Interviewer: The target is a sulfotransferase family protein from Synechococcus sp. PROS-U-1.

Target sequence: MVYPDGSRIGRRGRSNAKNDPHFNTPAFIKHHATLKKIKDLIGADAFHAATKISSIRNPYDRCVSAFHFKGKKDLAECLRLKEEGGLAELKQQFAEFLSEDNYDGKGHFCFRSEMVIDEFIRMEDFANDLFMVLDALKVPVDVSTHIISSVPEFKKTDRSSSSLQLCDYYSAPTLELVNRRFADWFVWGNYKRCQSVNDLA

Starting nanobody, numbered sequentially: QVQLQESGGGLVQAGGSLRLSCAASGSTISDYYIGWYRQAPGKQRELVAVIRRERSYNADSVKGRFTISRDNAKNTVYLQMDSLRPEDTAVYYCNARRRRGGRERYWGQGTQVTVSS

The predicted pose of the binder on its target:
């Protein structure tokens, strides 16, 4: 199982599929790595034979999560900016991050410029999507249950208990940037593409 | 075109039991993935259990206490909830999906479960 969007799964995600007897199948490919790097790690024959499963995330949420984790922007500081009437500054800091971060997912989903993921698992409904994929692949029930229960619970930055909303980070230019940069993600993950900042949850 | 109707919610004391029903109409549910989700106030909706044919999965938080089952003749899926705890208090929703890669999701209206201490 592959988590290509830079999400961290702790130490279990790095080598668990190779060392866990329940993950001893070619269907499991590790997080963080580009498809090229995975091919180099497991060999070309195994890579091309493997069913490729990857997680995917709402691009708008993905970019805000990256701003906080990869961009090292403290959530409490951003809340303070909003409370002090500094949303323009927050949006500017977010825009600066996006201009410097050129991630577009291609290294995690594409090989030689072609999308090669067989199954996507949406982060927003991970356990159900994983259950459906494993059922379709006819993975034995006990193995499927172990796999689903063994995936570390990833909690996104919890803005639901705070006053920060997606629209607080975005402006028309950054919305346009994300819509363009991640255009394929909306199709691959069946996410709605927003046309205005007010459409953001 | 699947319509889902939940029933069986209510008020129950901690340690008690309830059985929720998800009755489907409009199509047979034999090849659908039927999931129970719940949403407590101020929290995100979370998967509780999912079933398709003879395969099922229960979330870790309810494993050993909740059992999902189906009756194809009645076109209905059940959630048997035993050893209920106050933290199980939520609105419970039934959800139906076709195969993976399908875009249709069908939701019921929800049924309230309240577990008093």
């Amino acid at each position: 199982m592959v988590y290509p969007d830079g999400s961290r799964i702790g130490r279990r995600g790095r080598s668990n599929a190779k060392n866990d007897p329940h993950f001893n199948t070619p269907a499991f490919i590790k997080h963080h790595a580009t498809l090229k790097k995975i091919k180099d790690l497991i060999g070309a024959d195994a890579f091309h034979a493997a069913t490729k499963i990857s997680s995917i995330r709402n691009p708008y949420d993905r970019c805000v999560s990256a701003f906080h984790f990869k961009g090292k922007k403290d959530l409490a500081e951003c809340l303070r900016l909003k409370e002090e009437g500094g949303l323009a500054e927050l949006k500017q800091q977010f825009a600066e991050f996006l201009s410097e971060d050129n991630y577009d997912g291609k290294g995690h989903f594409c090989f030689r410029s072609e999308m090669v993921i067989d199954e996507f698992i949406r982060m927003e409904d991970f356990a159900n999507d994983l259950f459906m994929v494993l059922d379709a692949l006819k993975v034995p029930v006990d193995v499927s249950t172990h796999i689903i229960s063994s995936v570390p619970e990833f909690k996104k930055t919890d803005r639901s208990s705070s006053s920060l909303q997606l629209c607080d980070y975005y402006s028309a230019p950054t919305l346009e940037l994300v819509n363009r940069r991640f255009a394929d993600w909306f199709v691959w993950g069946n996410y709605k593409r927003c046309q205005s900042v007010n459409d953001l949850a | 075109q699947v319509q889902l109707q939940e029933s069986g919610g209510g008020l129950v004391q901690a340690g008690g039991s309830l059985r929720l029903s998800c009755a489907a109409s409009g199509s047979t549910i034999s090849d659908y993935y039927i999931g129970w989700y719940r949403q407590a106030p101020g929290k995100q909706r979370e998967l509780v259990a999912v079933i398709r044919r003879e395969r099922s999965y229960n979330a870790d938080s309810v494993k050993g206490r909740f059992t999902i089952s189906r009756d194809n003749a009645k076109n209905t899926v059940y959630l048997q909830m035993d050893s209920l705890r106050p933290e199980d208090t939520a609105v419970y929703y039934c959800n139906a999906r076709r195969r993976r890669g399908g875009r249709e999701r069908y939701w019921g209206q929800g049924t309230q479960v309240t577990v008093s201490s």

Designer: All structures and binding outcomes here are computed predictions, not laboratory measurements.

Interviewer: The first candidate makes S56G and Y57F in the binder's CDR2. How does it fare?

Designer: It ranks worse, so the start remains the incumbent. F57 keeps the tyrosine's contacts with the target's F131 and I148, and position 56 only grazes the target either way. Losing the hydroxyl or loosening the backbone could matter, but the contacts don't say.

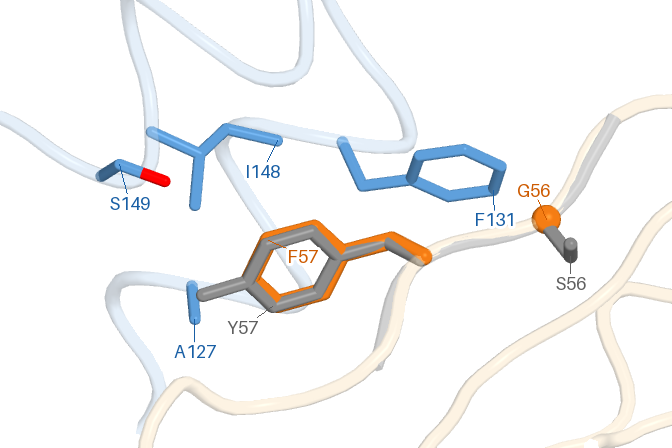
Y57F and S56G near target F131 and I148, with old side chains gray, new ones orange and target residues blue. Only one of the repeated predictions is pictured each time, with dashes for its possible hydrogen bonds; the discussion ignores those that don't recur across predictions.

Interviewer: What about R97N and R100G in CDR3?

Designer: This pair ranks better and becomes the incumbent. N97 still touches the target's M132 but gives up salt bridges to D125 and D129. G100 abandons the target's E119, M132, V133 and A136. The binder's R99 steps in, pairing with E119 and lying against M132 and A136, so the loop may fit better with fewer long arginines.

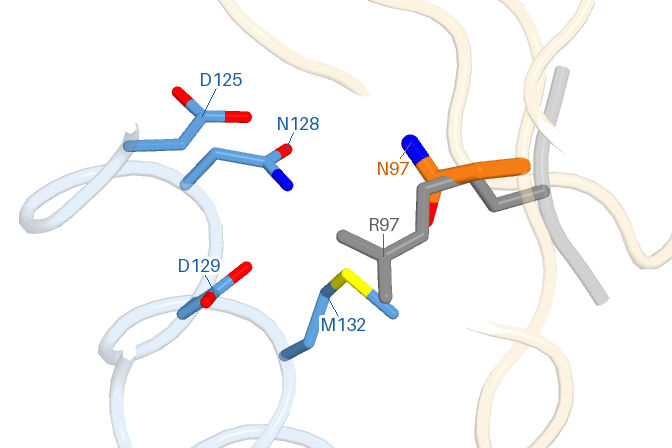
R97N beside target D125, D129 and M132.

Interviewer: And Y33A in CDR1, with G101I and G102E in CDR3?

Designer: Far worse. Y33 lies against the target's F131, M132 and D135 and hydrogen-bonds to D135, whereas alanine reaches only M132. The CDR3 mutations add no contacts. I suspect the missing tyrosine, though it isn't tested alone.

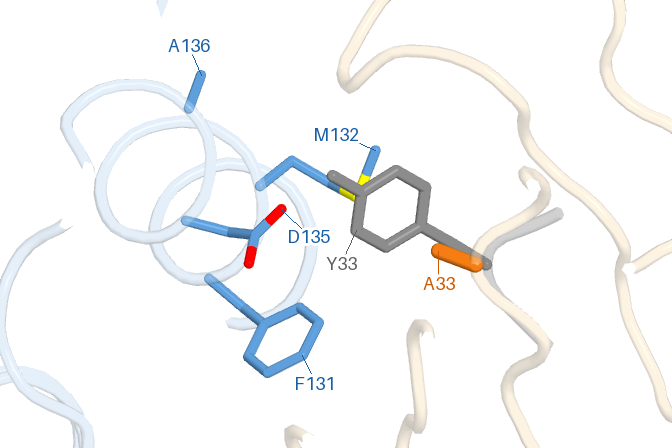
Y33A beside target F131, M132 and D135.

Interviewer: Next come Y57G and R99E.

Designer: The candidate ranks far worse, and the model cannot place it reliably. Glycine removes the ring that meets the target's F131 and I148, while glutamate could repel E119, the target partner of R99.

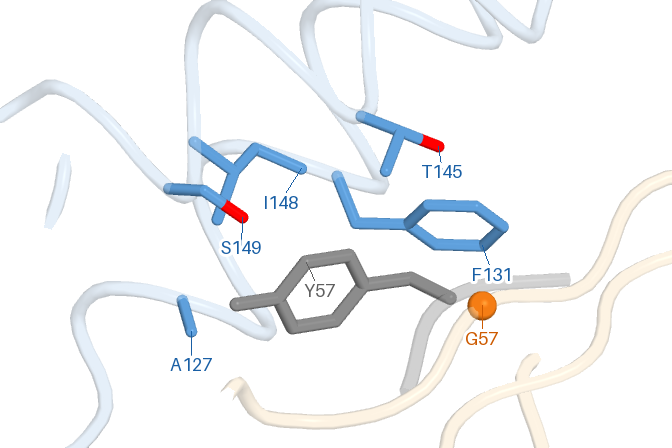
Y57G laid onto the earlier design's pose, near target F131 and I148.

Interviewer: How do Y57L, N97L and G102T do?

Designer: They also rank far worse, with no dependable binding position. Leucine may be a poor replacement for a flat ring against the target's F131, but either CDR3 mutation could contribute.

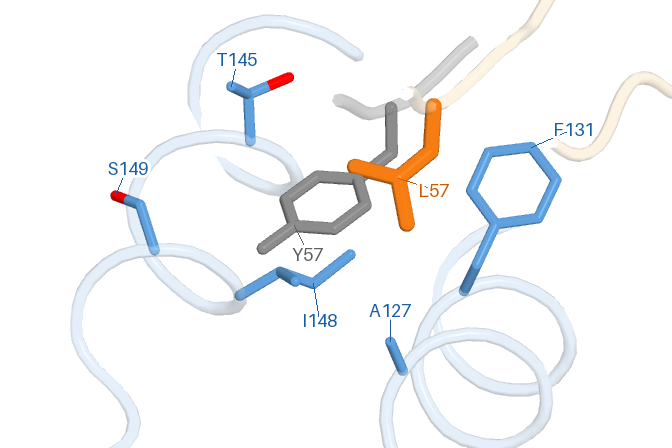
Y57L near target F131 and I148.

Interviewer: What happens with Y33V and Y57W?

Designer: The ranking gets worse. Tryptophan adds the target's A127 and T145 and hydrogen-bonds to S149, while the binder's framework D60 loses its own bond there. V33 keeps the target's F131 and M132 but loses D135. That loss may outweigh the larger ring's gains.

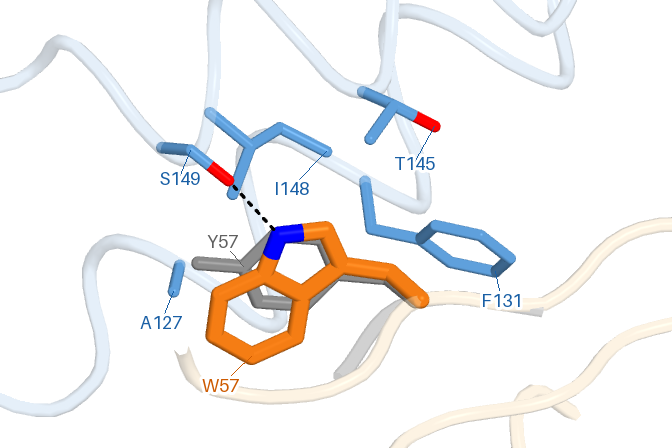
Y57W among target A127, F131, T145, I148 and S149.

Interviewer: And R55K in CDR2 with R98F in CDR3?

Designer: Far worse than the incumbent. Lysine preserves arginine's contacts with the target: F131, V141, a salt bridge to D135 and a hydrogen bond to V139's backbone. R98 only brushes the target's M132, and F98 has no steady partner. The contacts leave the drop unexplained.

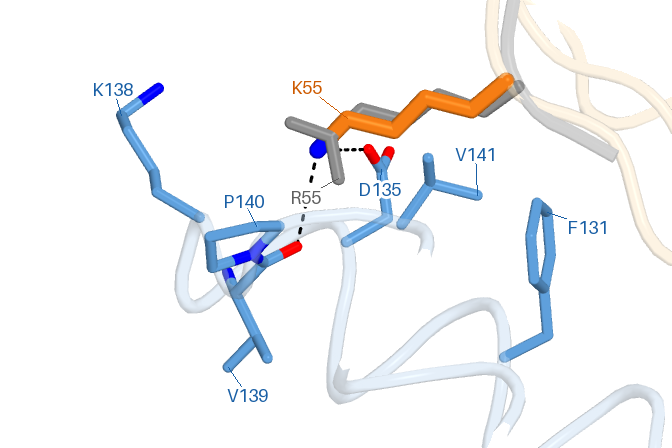
R55K near target F131, D135, V139 and V141.

Interviewer: Now Y33K, R98T and R99K.

Designer: These rank far worse, and no reliable complex emerges. K99 keeps the positive charge facing the target's E119, so losing the ring at binder position 33 or the arginine at 98 seems the likelier cause.

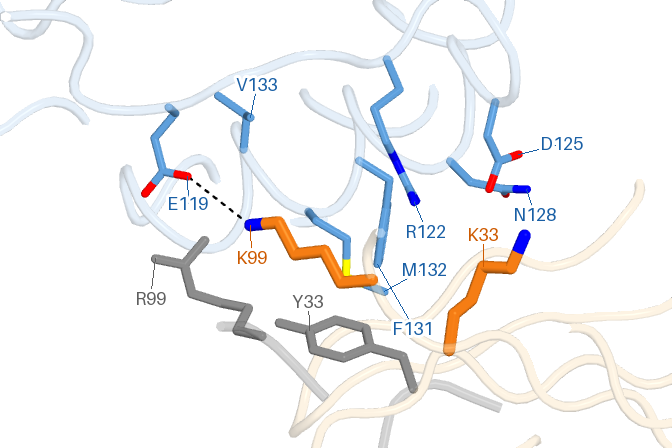
Y33K and R99K near target E119, F131 and M132.

Interviewer: What do Y33F, R55F and G101T give?

Designer: Another far worse ranking, with uncertain placement. Phenylalanine can supply neither Y33's hydrogen bond nor R55's salt bridge to the target's D135, which may leave that carboxylate poorly partnered.

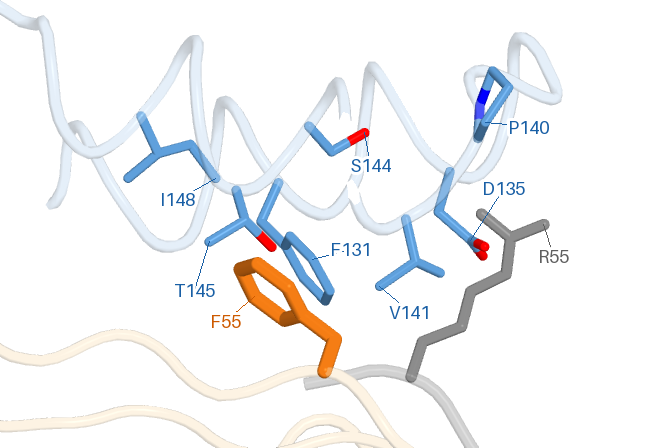
R55F near target F131, D135 and V141.

Interviewer: And R55L with R98K?

Designer: That pair ranks far worse. Leucine still touches the target's F131 and V141, but the D135 salt bridge and V139 backbone bond vanish, suggesting that hydrophobic contact isn't enough. K98 skims M132 as before. Still, every R98 replacement so far accompanies a large drop, so that arginine might support the loop.

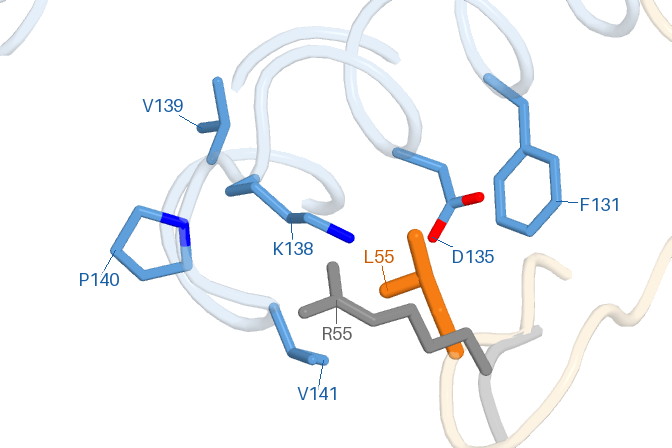
R55L near target F131, D135, V139 and V141.

Interviewer: How about R52M in CDR2 and N97D?

Designer: They rank about the same, and the incumbent stays. M52 loses a salt bridge to the target's D135, apparently a dispensable one. D97 gains a hydrogen bond to the target's N128 but sits near the similarly charged D129, so the effects may cancel.

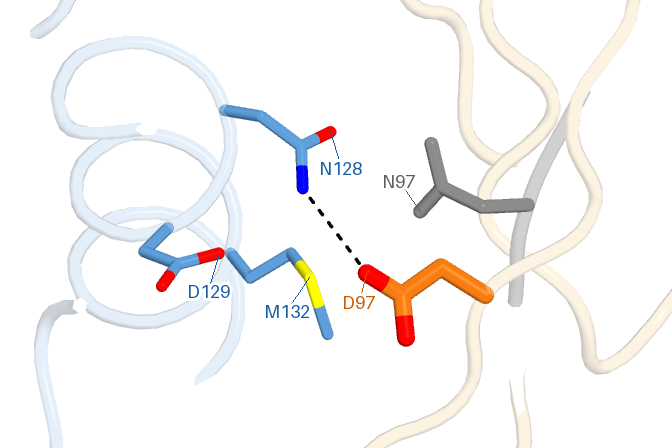
N97D beside target N128, D129 and M132.

Interviewer: What comes of R53D in CDR2 and R99I?

Designer: The candidate ranks better, and both mutations carry forward. Isoleucine trades the salt bridge with the target's E119 for close contact with E119, M132, V133 and A136, a largely nonpolar patch that plausibly suits it. Position 53 has no steady target contact either way, though D53 could act indirectly. Elsewhere, the binder's R103 gains a backbone bond to the target's N190, while R52 loses its D135 salt bridge and R55 loses F131 and V139.

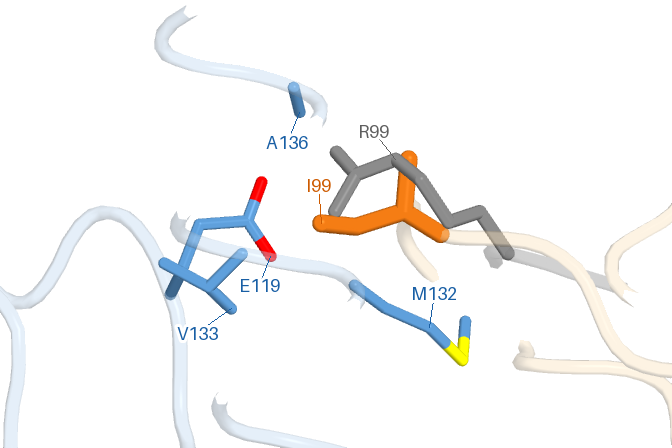
R99I beside target E119, M132, V133 and A136.

Interviewer: And R55K together with R103I and R105S in CDR3?

Designer: Better, making this the incumbent. Both CDR3 arginines form salt bridges with target aspartates but sit near the target's positive R122. Now I103 rests against F120 and R122 and bonds backbone to backbone with W188, while S105 hydrogen-bonds to R122 and N190. The binder's N97 also bonds to R122, and Y33 to M132's backbone, although I99 loses V133 and A136. Relieving charge repulsion probably helps. K55 keeps the D135 salt bridge, which points toward R98F as the trouble in the earlier lysine candidate.

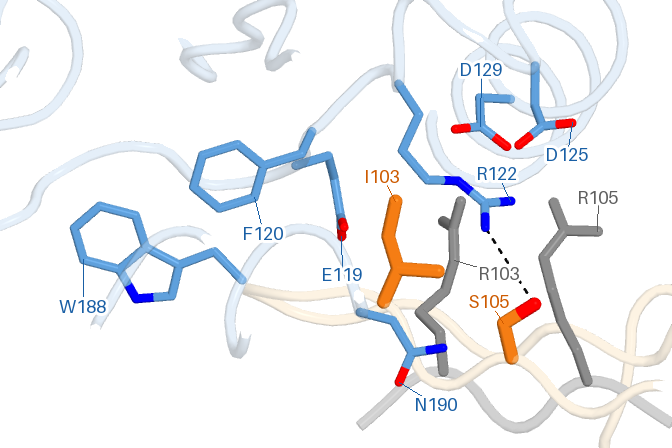
R103I and R105S near target F120, R122, W188 and N190.

Interviewer: Next, Y33F and G101M.

Designer: The ranking is far worse. F33 keeps the ring contacts but loses the hydrogen bonds to the target's D135 and M132 backbone. M101 loses glycine's backbone bond to the target's D118. The binder shifts, and its G100 lets go of E119. Either mutation could be responsible.

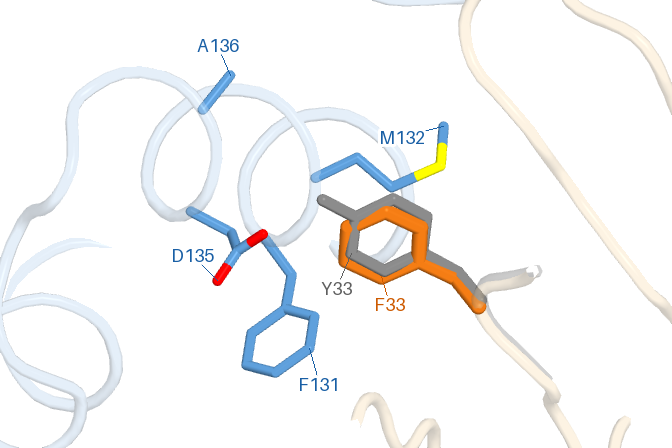
Y33F beside target F131, M132 and D135.

Interviewer: What about Y33R and G101L?

Designer: They rank far worse, with no trustworthy arrangement. Arginine could in principle pair with the target's D135, but it lacks tyrosine's ring, and leucine may disturb the backbone approach to D118.

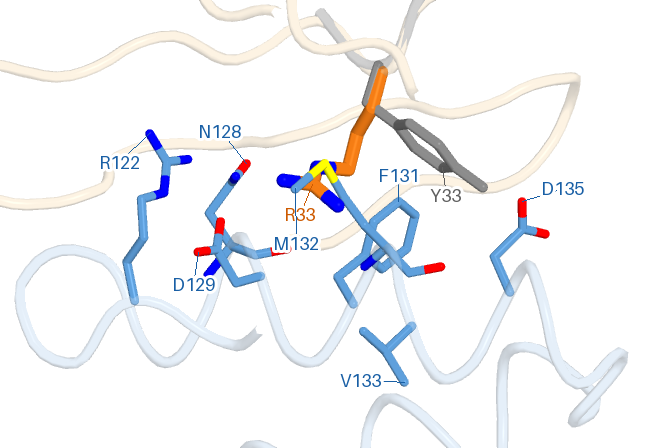
Y33R laid onto the earlier design's pose, near target F131, M132 and D135.

Interviewer: And K55R with G102A?

Designer: The ranking is essentially level, so neither is kept. Arginine holds the target's D135 and V141 much as lysine does, suggesting either positive side chain serves. A102 touches the target's V187 and W188 without evident benefit.

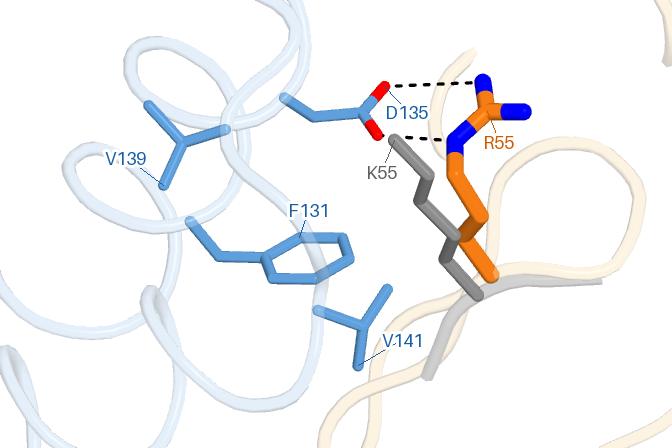
K55R near target D135 and V141.

Interviewer: How do Y33T, V50S in CDR2, and G102T compare?

Designer: Far worse. T33 still meets the target's F131 and M132 but loses the tyrosine's hydrogen bonds. S50 keeps F131 and bonds to the target's N128, and T102 touches V187. Those additions apparently cannot offset the losses.

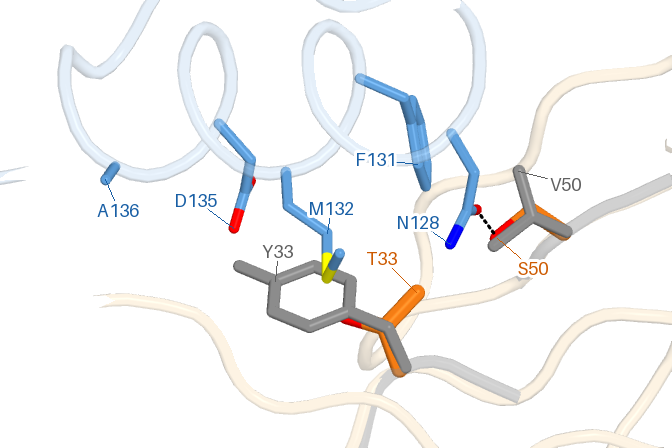
Y33T and V50S near target N128, F131, M132 and D135.

Interviewer: And Y57T, G100K and S105M?

Designer: This candidate ranks far worse and has no convincing placement. It removes the ring against the target's F131, T145 and I148, replaces a glycine whose backbone bonds to E119, and takes away the hydroxyl beside R122. I can't separate those effects.

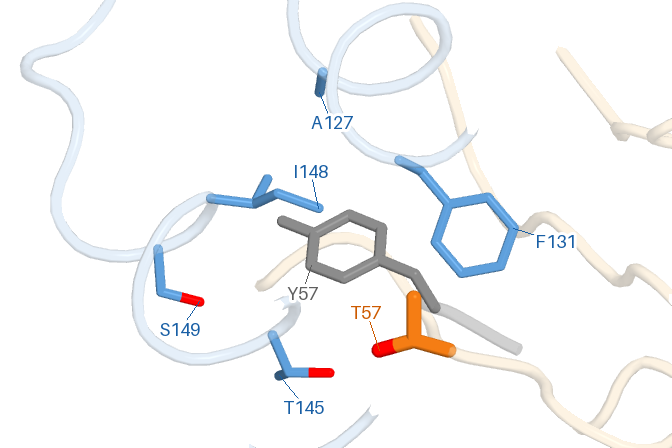
Y57T laid onto the earlier design's pose, near target F131, T145 and I148.

Interviewer: Which design is best overall?

Designer: The one carrying R53D, R55K, R97N, R99I, R100G, R103I and R105S. It ranks far better than the start, with a confidently predicted interface.

Final sequence: QVQLQESGGGLVQAGGSLRLSCAASGSTISDYYIGWYRQAPGKQRELVAVIRDEKSYNADSVKGRFTISRDNAKNTVYLQMDSLRPEDTAVYYCNANRIGGGIESYWGQGTQVTVSS

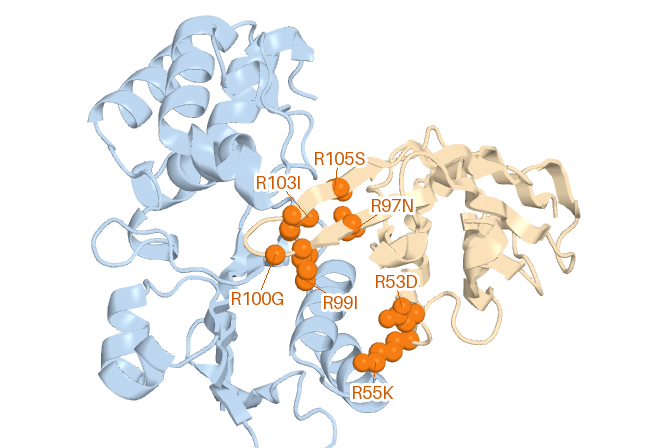
The final complex, target pale blue and binder pale orange, with side chains that differ from the start as orange spheres.

Interviewer: What does this target want from a binder?

Designer: The predictions favor covering the target's F131 and M132 while giving D135 polar partners. Binder Y33 does both, Y57 covers F131, T145 and I148, and lysine or arginine at 55 pairs with D135. V50 adds contact with F131, while framework Y37 and L47 meet the target's D125 to N128 stretch.

In CDR3, they favor isoleucines at 99 and 103 against the target's M132 and F120 respectively, small polar residues at 97 and 105 bonding to R122, and glycines at 100 and 101 whose backbones reach E119 and D118.

Avoid crowding the target's R122 with positive charge, or replacing binder Y33, Y57, R98 or G101. Every candidate replacing one of those four ranks worse, though always alongside other mutations, so their individual importance remains an inference.